# Fitting a helix beside a tyrosine on an Aha1-like domain

A tyrosine lies on a strand at this site, with glycines nearby that leave backbone exposed. Proline-bearing loops and a helix of mixed greasy and charged residues complete the surface. The target is the Activator of Hsp90 ATPase homologue 1/2-like C-terminal domain-containing protein from the Bacteroidota/Chlorobiota group. All structures and binding effects here are model predictions, and experiments could show otherwise.

Target: MQTNTNFEIVSIRDVHASIEYVFKAWSDPFHLRNWWGPKGFTNSFHDFDFRPGGRWSFVMHGPEGGNYVNESIFLEITEPTLISFDHVSPPLFRIVARFEALTPSSTRILFTMIFNSAAEKEKLMGIVPEKNEENFDRLEAELAKMKM

Starting 76-residue minibinder: SSDGGFFYRLLLMYYQAQFDELLEEGSSDDDFDELIEEFEEQVEQFRELVERNPDNEEFRELLEEMEEALERMRSR

Here is the predicted structure of the unmutated complex.
Amino acid sequence: MQTNTNFEIVSIRDVHASIEYVFKAWSDPFHLRNWWGPKGFTNSFHDFDFRPGGRWSFVMHGPEGGNYVNESIFLEITEPTLISFDHVSPPLFRIVARFEALTPSSTRILFTMIFNSAAEKEKLMGIVPEKNEENFDRLEAELAKMKM
Amino acid sequence: SSDGGFFYRLLLMYYQAQFDELLEEGSSDDDFDELIEEFEEQVEQFRELVERNPDNEEFRELLEEMEEALERMRSR
Repeated sequence: MQTNTNFEIVSIRDVHASIEYVFKAWSDPFHLRNWWGPKGFTNSFHDFDFRPGGRWSFVMHGPEGGNYVNESIFLEITEPTLISFDHVSPPLFRIVARFEALTPSSTRILFTMIFNSAAEKEKLMGIVPEKNEENFDRLEAELAKMKM
Repeated sequence: SSDGGFFYRLLLMYYQAQFDELLEEGSSDDDFDELIEEFEEQVEQFRELVERNPDNEEFRELLEEMEEALERMRSR
């Protein structure tokens, strides 16, 4: 387990949705499958056991025809403020998503990716933040649909 | 850039970091061989994707980077 902040990339987004809706967008696979991943990806979920130690396995389908097997294990889940998991298929990393209610209808999301070394983190600083912004855009679109 | 390039760039950075760690630790030939075999499989999968997307210059450039990294690892 990694605890060194030198290995982290943190992305932050404030969204116009309650913390309960944000948590649901992560915790309900019918929502999560719609928005998870960079722009243009789609998802086929195989397992989604949403509890500490539970398995999350799925395939991401890229628009250019790539298929990317993903396996993760949930670590800590505290509704409605925290979801964390390890990506256990290569590349290996940890995600910690924290949610803070700013108002009853707005939420701050702190999305932390934890890598295996400072060198790895430094190389990824040029590409990961932009892809996380794309993922947040997709989350915002899903949240808007949920509120309809 | 394309989303497929992003995933394989993550893999490239990951395998390079793991290789560097094995070098620093003075790890066994078996550990190096296992890591190199895993990375080689990813490079082959990406090569197939690049072949299906011949007009994608970003993919071709990334494949070259990955092949160079693999060769450096094999030549340690």

The binder's first helix lies across target Tyr68, Pro90, Pro91, Leu124 and Ile127. Binder positions 49, 52, 53 and 59, from the second helix to the third, meet target Glu64 to Gly66. Each mutant is built from and compared with the reference, the best design so far.

## The face of the first helix

The predicted interface of S2T/F6H/Y8F/L49N is far worse than the reference's. Binder position 6 loses target Pro38, and the polar Asn49 only grazes the glycine stretch that leucine covered. Phe8 still meets target Tyr68, while Thr2 finds no steady partner. Lost nonpolar packing is a plausible cause, though no substitution is isolated.

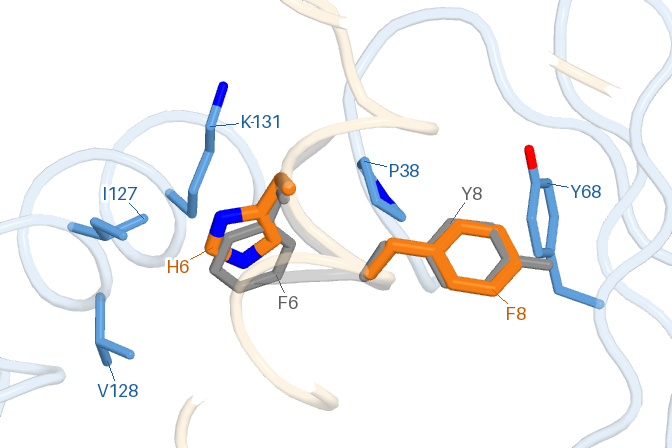
F6H and Y8F near target Pro38, Tyr68, Ile127 and Lys131, with old side chains gray, new ones orange and target residues blue. Only one of the repeated predictions is pictured each time, with dashes for its possible hydrogen bonds; the discussion ignores those that don't recur across predictions.

With L11E, the binder likely ranks below the reference. Leu11 rests on target Pro90 and Pro91, which glutamate hardly reaches. Proline rings offer a carboxylate no hydrogen-bond donor, so they probably suit a nonpolar partner. New contacts from binder Phe7 do not compensate.

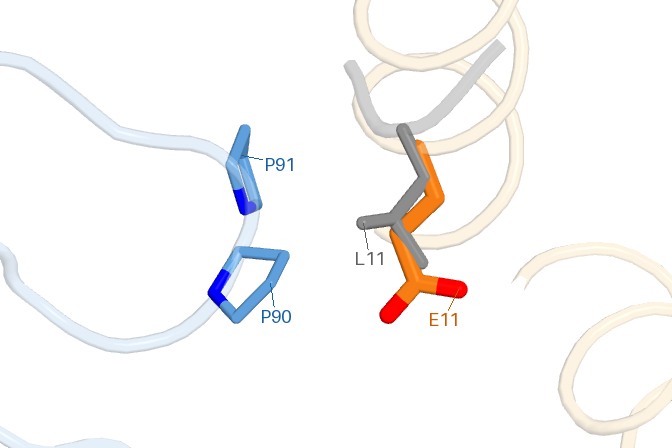
L11E beside target Pro90 and Pro91.

Once L10M/Y14F/Q16E is introduced, the binder is predicted to bind more tightly. The flexible Met10 keeps target Leu124 and adds Pro91. Phe14 stays on target Pro91 and Leu92 but leaves Pro90, and Glu16 forms a salt bridge with target Lys123. Binder Ser2 also gains hydrogen bonds to target Lys131 and Glu134. The credit cannot be divided, and all three substitutions enter the reference.

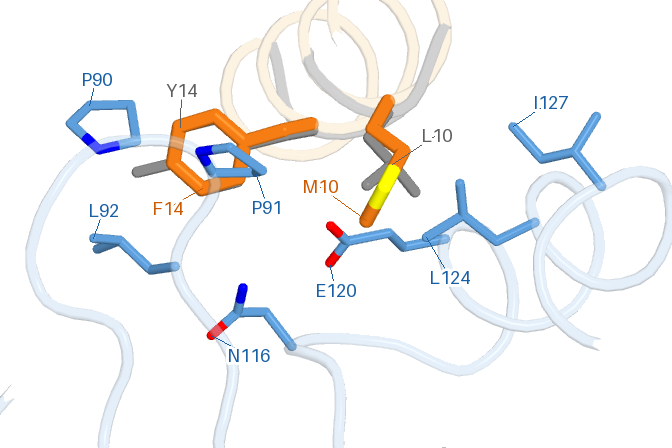
Y14F and L10M among target Pro90, Pro91, Leu92 and Leu124.

## The glycine stretch and the flanking contacts

With R52L in place, the modelled binder roughly matches the reference, which stays unchanged. Arg52, in the second helix, hydrogen-bonds to the backbone of target Gly65, whereas leucine makes no lasting contact. That bond appears to contribute little, perhaps because water can take its place.

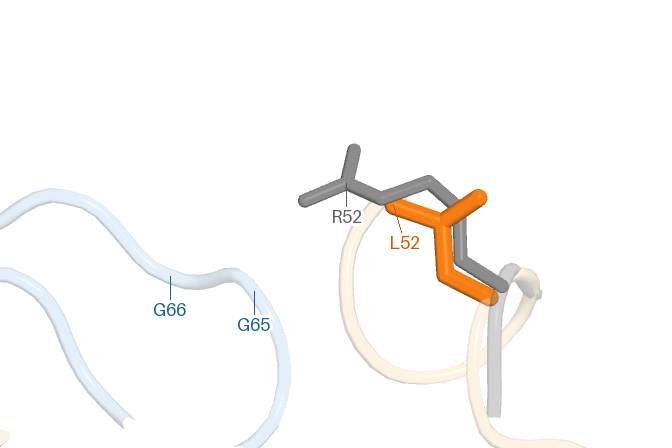
R52L beside target Gly65 and Gly66.

Predicted binding of D3R/F14M/N53G is impaired. Arg3, in the binder's opening loop, pairs with target Glu134 but approaches the like-charged Lys131, and binder Ser2 loses its bonds to both. Met14 trades target Leu92 for Glu120 and Leu124. Gly53 drops the hydrogen bond to target Glu64's backbone. One new salt bridge seems insufficient against these losses.

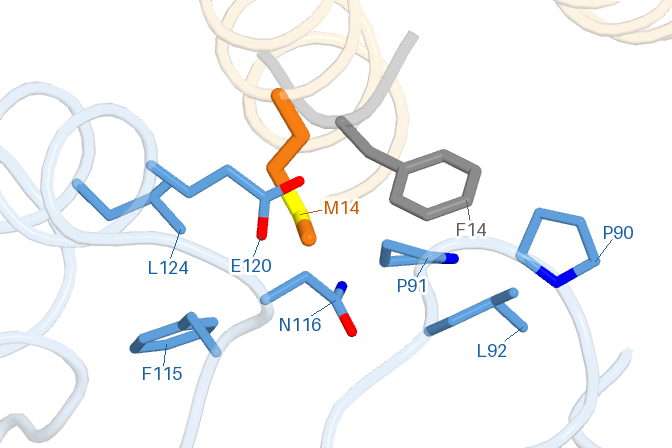
F14M among target Pro91, Leu92, Glu120 and Leu124.

For S1G/F14M/L49F/N53L, the predicted interface is far worse. The mutant has no reliable placement on the target, so its contacts cannot explain the result. Chemically, it removes the ring that meets target Leu92, enlarges the side chain facing Gly66, and removes the amide that bonds to Glu64.

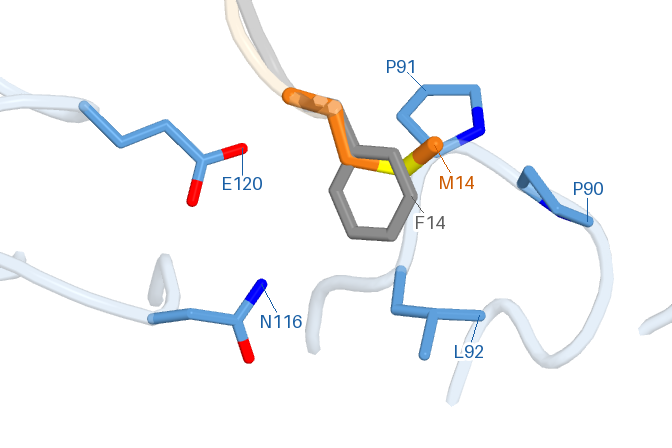
F14M, laid onto the earlier design's pose, near target Pro91 and Leu92.

With A17L/Q18M/L49N/R52Y, the binder likely ranks far below the reference. Leu17 adds target Ala119 to its Glu120 contact, but Met18 and Tyr52 hold nothing steadily. Asn49 loses leucine's packing on target Glu64 and Gly66. Both mutants carrying L49N fare badly, suggesting that this patch prefers an aliphatic cover, although other substitutions accompany it each time.

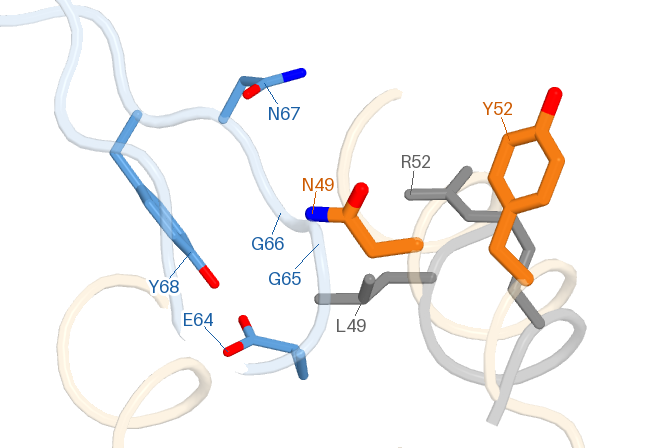
L49N and R52Y along target Glu64 to Tyr68.

## Along the target helix and the proline pair

After S2H/F6L/Y8M/A17H, predicted binding is neither tighter nor weaker, and the reference stands. His2 keeps only the bond to target Glu134. Leu6 moves from target Pro38 toward Ile127 and Val128, Met8 still covers Tyr68, and His17 loses Glu120. In this combination, nonpolar side chains apparently can stand in for the rings at binder positions 6 and 8.

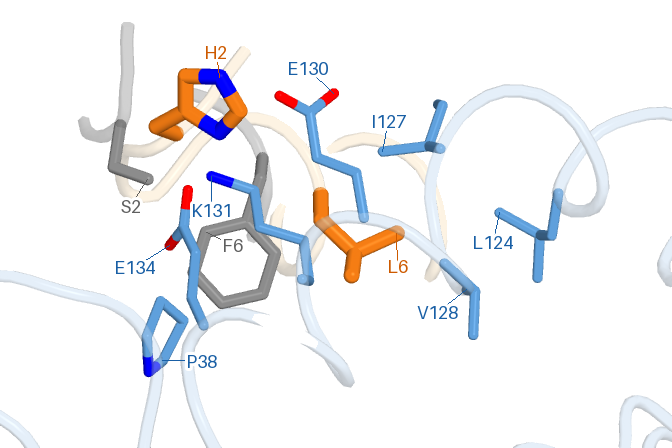
S2H and F6L near target Pro38, Ile127, Val128, Lys131 and Glu134.

With L11V/F14Y/R52I in place, the modelled binder about matches the reference and does not replace it. The shorter Val11 only brushes target Pro91, and Ile52 cannot make arginine's backbone bond. Tyr14 keeps target Pro91 and Leu92, which suggests that either six-membered ring serves there.

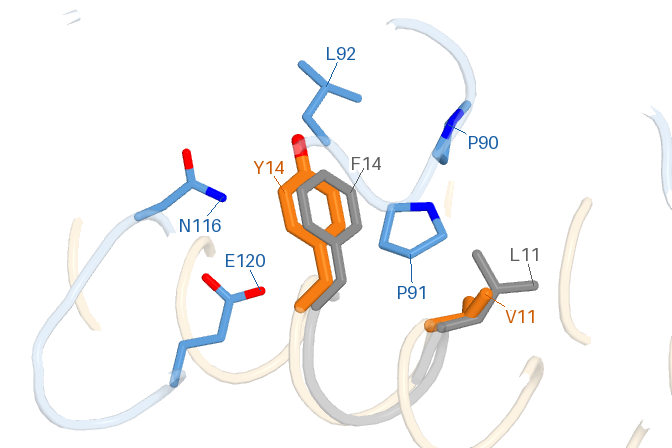
F14Y and L11V beside target Pro90, Pro91 and Leu92.

Predicted binding of G4Y/F6M/Q18H is severely impaired. Gly4, at the start of the first helix, makes a backbone hydrogen bond to target Glu64. Tyr4 instead presses on target Phe41, Gly62 and Gly66, and the binder shifts. Met6 leaves target Pro38 and Lys131 for Ile127 and Val128, while His18 has no steady partner. A large ring may not fit where glycine lets the helix sit close.

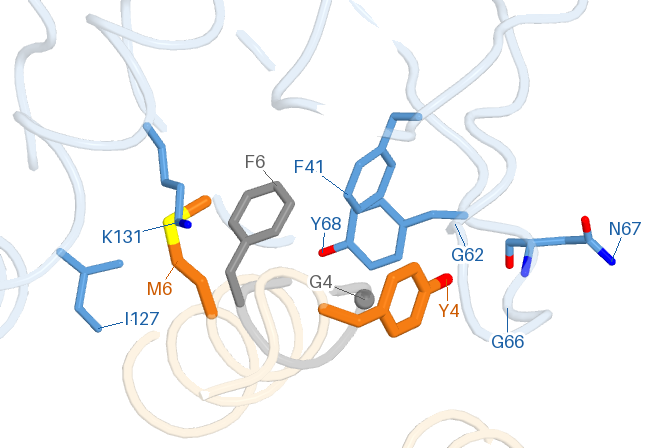
G4Y and F6M near target Phe41, Gly62, Gly66, Ile127 and Lys131.

The interface of Y8W/L11V/F14Q is predicted to be far worse. Trp8 remains on target Tyr68, and Val11 keeps only Pro91. Gln14 retains both partners of the phenylalanine and adds hydrogen bonds to target Glu120 and the Leu92 backbone. Those bonds may not repay the cost of taking an amide out of water, though the other substitutions could contribute.

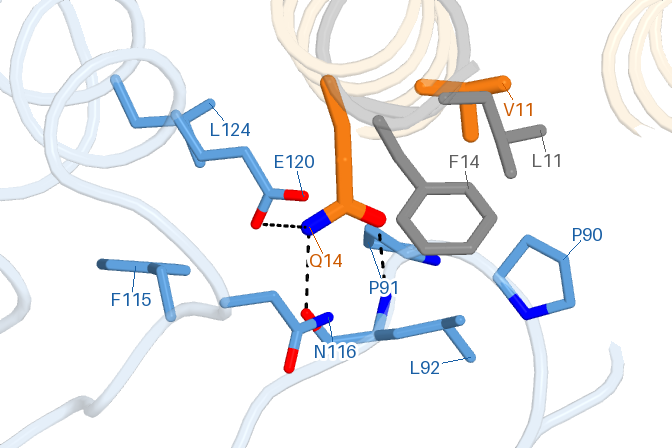
F14Q and L11V near target Pro91, Leu92 and Glu120.

With F14T/L49I/F59L, the binder likely ranks below the reference. The small Thr14 meets target Leu124 but loses Pro91 and Leu92. Ile49 keeps only target Gly66, while Leu59, in the third helix, still touches Glu64. Thinner coverage of both patches is a reasonable explanation.

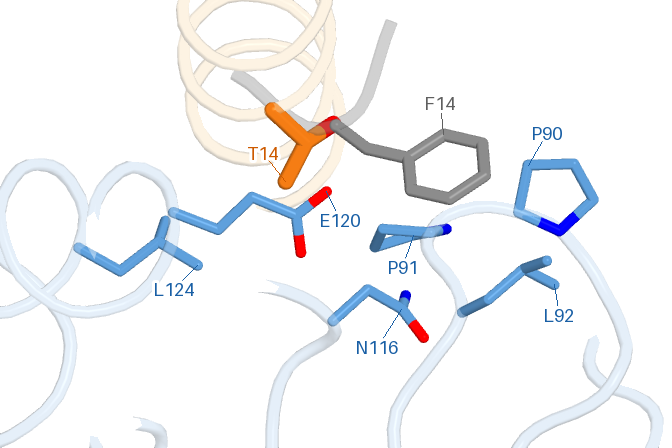
F14T among target Pro91, Leu92 and Leu124.

Once F14L is introduced, predicted binding becomes much weaker. Leucine touches target Pro91, Glu120 and Leu124 but loses Leu92, and binder Gly4 loses its backbone bond. This single substitution shows that being greasy is not enough at position 14. A flat ring probably fits against the proline and its neighbour better than a branched chain does.

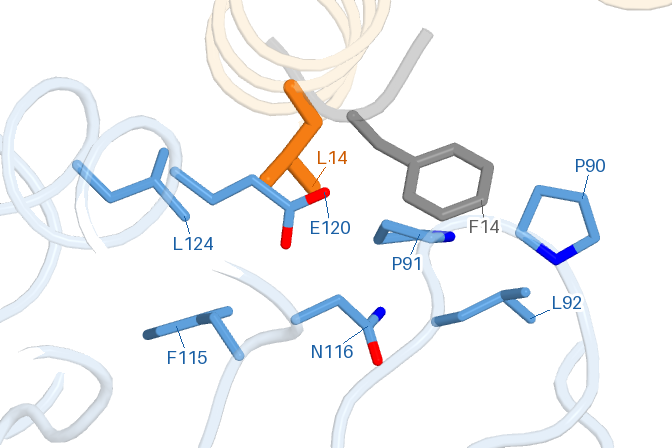
F14L among target Pro91, Leu92, Glu120 and Leu124.

With S2V/Y15L/A17E/Q18D in place, the modelled binder falls far short of the reference. No dependable pose emerges, so any explanation is tentative. Val2 lacks the hydroxyl suited to target Lys131 and Glu134, and Leu15 removes a ring near Pro90. The two new acids could be repelled by target Glu120.

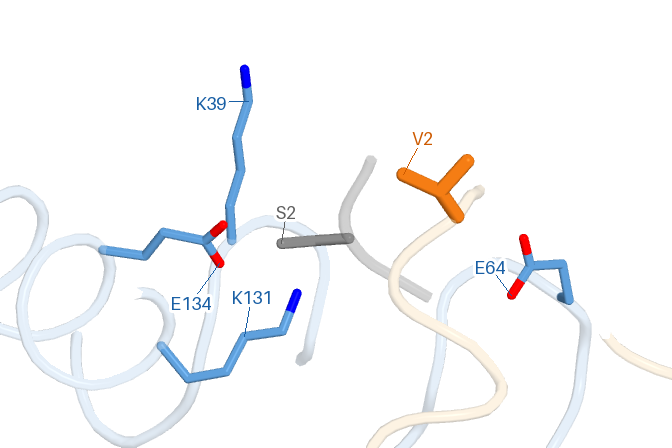
S2V, laid onto the earlier design's pose, near target Lys39, Lys131 and Glu134.

Predicted binding of D3G/Y8L/M10L/F14W is impaired. Gly3 remains peripheral, Leu8 keeps target Tyr68, and Leu10 adds Ile127. Trp14 spans target Pro90 to Leu92 and bonds to Glu120, yet binder Ser2 and Arg52 lose their hydrogen bonds. The larger ring may nudge the binder out of register, but the local contacts do not explain the decline.

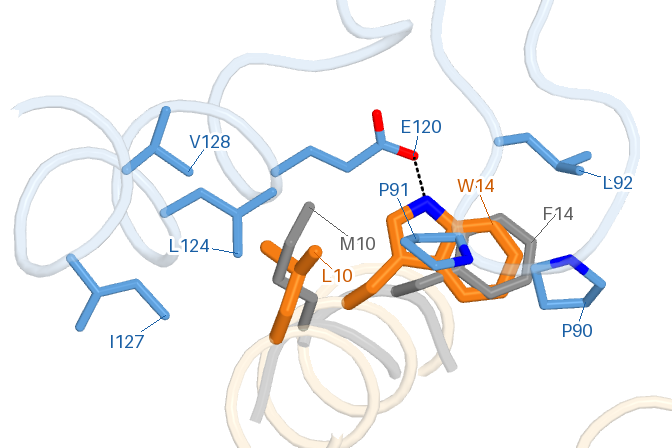
F14W and M10L near target Pro90, Pro91, Leu92, Glu120 and Ile127.

## The first helix near Phe41 and Lys131

The predicted interface of F6D/F7I/R9Y/M13L is better than the reference's. Asp6 gives up target Pro38, touches Ile127 and forms a salt bridge with Lys131. Ile7 keeps target Tyr68 and exchanges Pro91 for Phe41. Tyr9 stays on target Ile127 and Leu13 on Lys123 and Leu124; losing arginine may help beside this lysine-bearing helix. Although binder Ser2 and Glu16 lose their polar contacts, all four substitutions are carried forward.

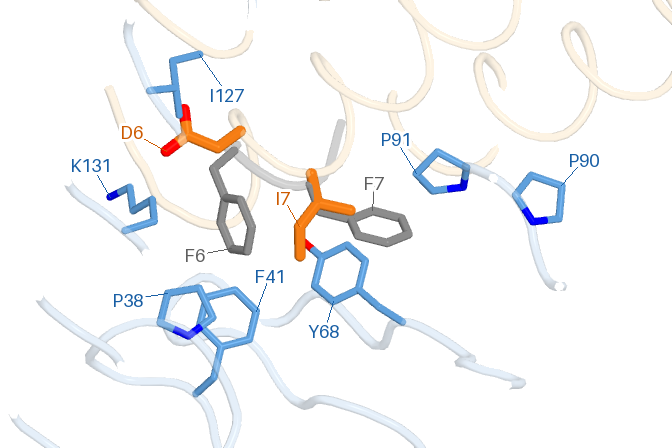
F6D and F7I near target Pro38, Phe41, Tyr68 and Lys131.

With G4E/M10L/L13E/A17V, the binder likely ranks below the new reference. Glu4 hydrogen-bonds to target Tyr68 and the backbone of Glu64 to Gly66, but sits near Glu64's negative charge. Leu10 loses target Pro91 and Phe93 while gaining Ile127. Glu13 pairs with target Lys123 but leaves Leu124, and Val17 adds Ala119 and Lys123. The polar gains seem not to cover the repulsion and lost nonpolar packing.

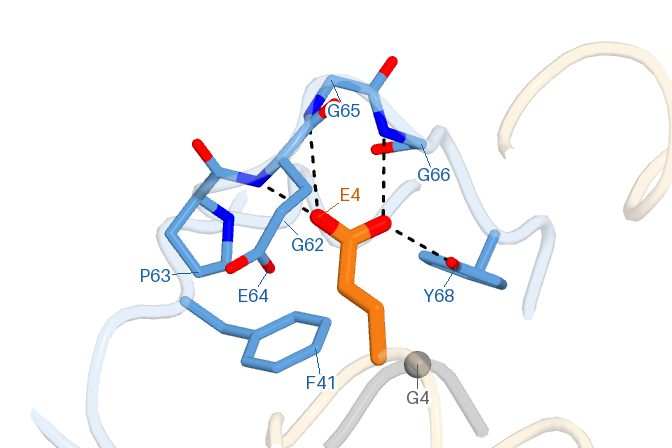
G4E among target Phe41, Glu64, Gly65, Gly66 and Tyr68.

After G4Y/Y9F/Y15R/A17K, predicted binding is much weaker, and the binder cannot be placed with confidence. Tyr4 again brings bulk to a close approach, and Arg15 puts a charge where a ring met target Pro90. Either could matter, but neither can be separated from the changes facing target Ile127 and Glu120.

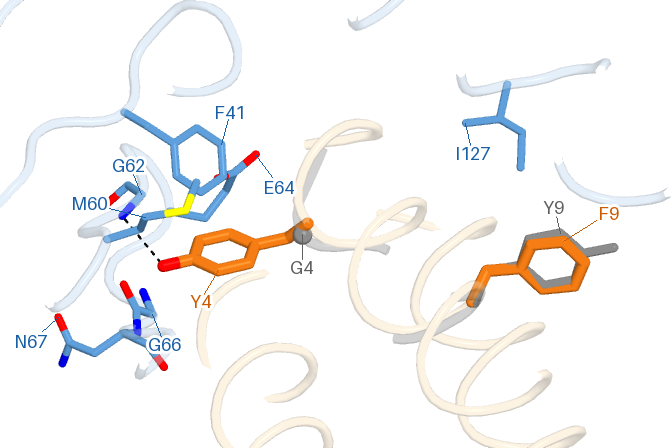
G4Y and Y9F near target Phe41, Gly62, Glu64, Gly66 and Ile127.

With D6F in place, the modelled binder outperforms the reference and replaces it. The restored ring packs on target Pro38, Phe41 and Lys131, and binder Ser1 and Ser2 bond to the Lys39 backbone. Covering this nonpolar patch appears more valuable than the salt bridge. The earlier gain therefore probably came from F7I/R9Y/M13L, despite Asp6.

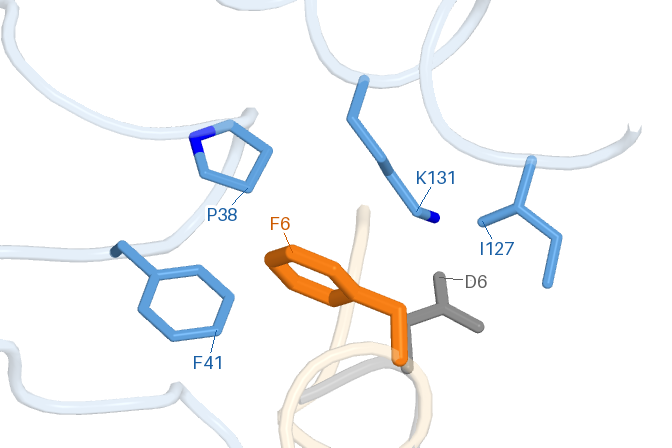
D6F among target Pro38, Phe41, Ile127 and Lys131.

## The whole interface

This last mutant is the best design. It carries F7I/R9Y/L10M/M13L/Y14F/Q16E, has a confidently modelled interface, and is predicted to bind far better than the start.

Final binder: SSDGGFIYYMLLLFYEAQFDELLEEGSSDDDFDELIEEFEEQVEQFRELVERNPDNEEFRELLEEMEEALERMRSR

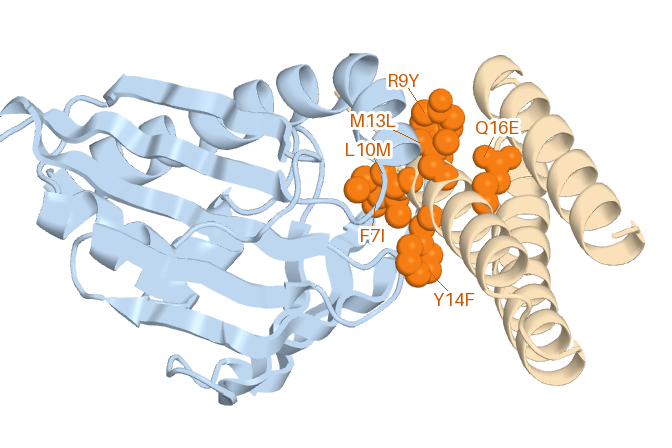
The final complex, with the target pale blue, the binder pale orange and side chains that differ from the start as orange spheres.

The predictions favor a largely nonpolar face on the binder's first helix. Single substitutions give the firmest guidance: Phe6 over aspartate against target Pro38 and Phe41, Leu11 over glutamate on the proline pair, and Phe14 over leucine at Pro91 and Leu92. Tyrosine also appears acceptable at 14.

Grouped substitutions support Ile7 against target Phe41 and Tyr68, Met10 reaching Pro91 and Phe93, and Tyr9 and Leu13 along the target helix. They also favor keeping the small Gly4, and Leu49 over the glycine stretch. Binder position 8 tolerates methionine, and the hydrogen bond from Arg52 appears dispensable.

The predictions argue against bulk at binder position 4, charge at 11, non-aromatic side chains at 14 and a polar residue at 49. On this target, extra hydrogen bonds and salt bridges seldom appear to repay the loss of well-fitted nonpolar packing.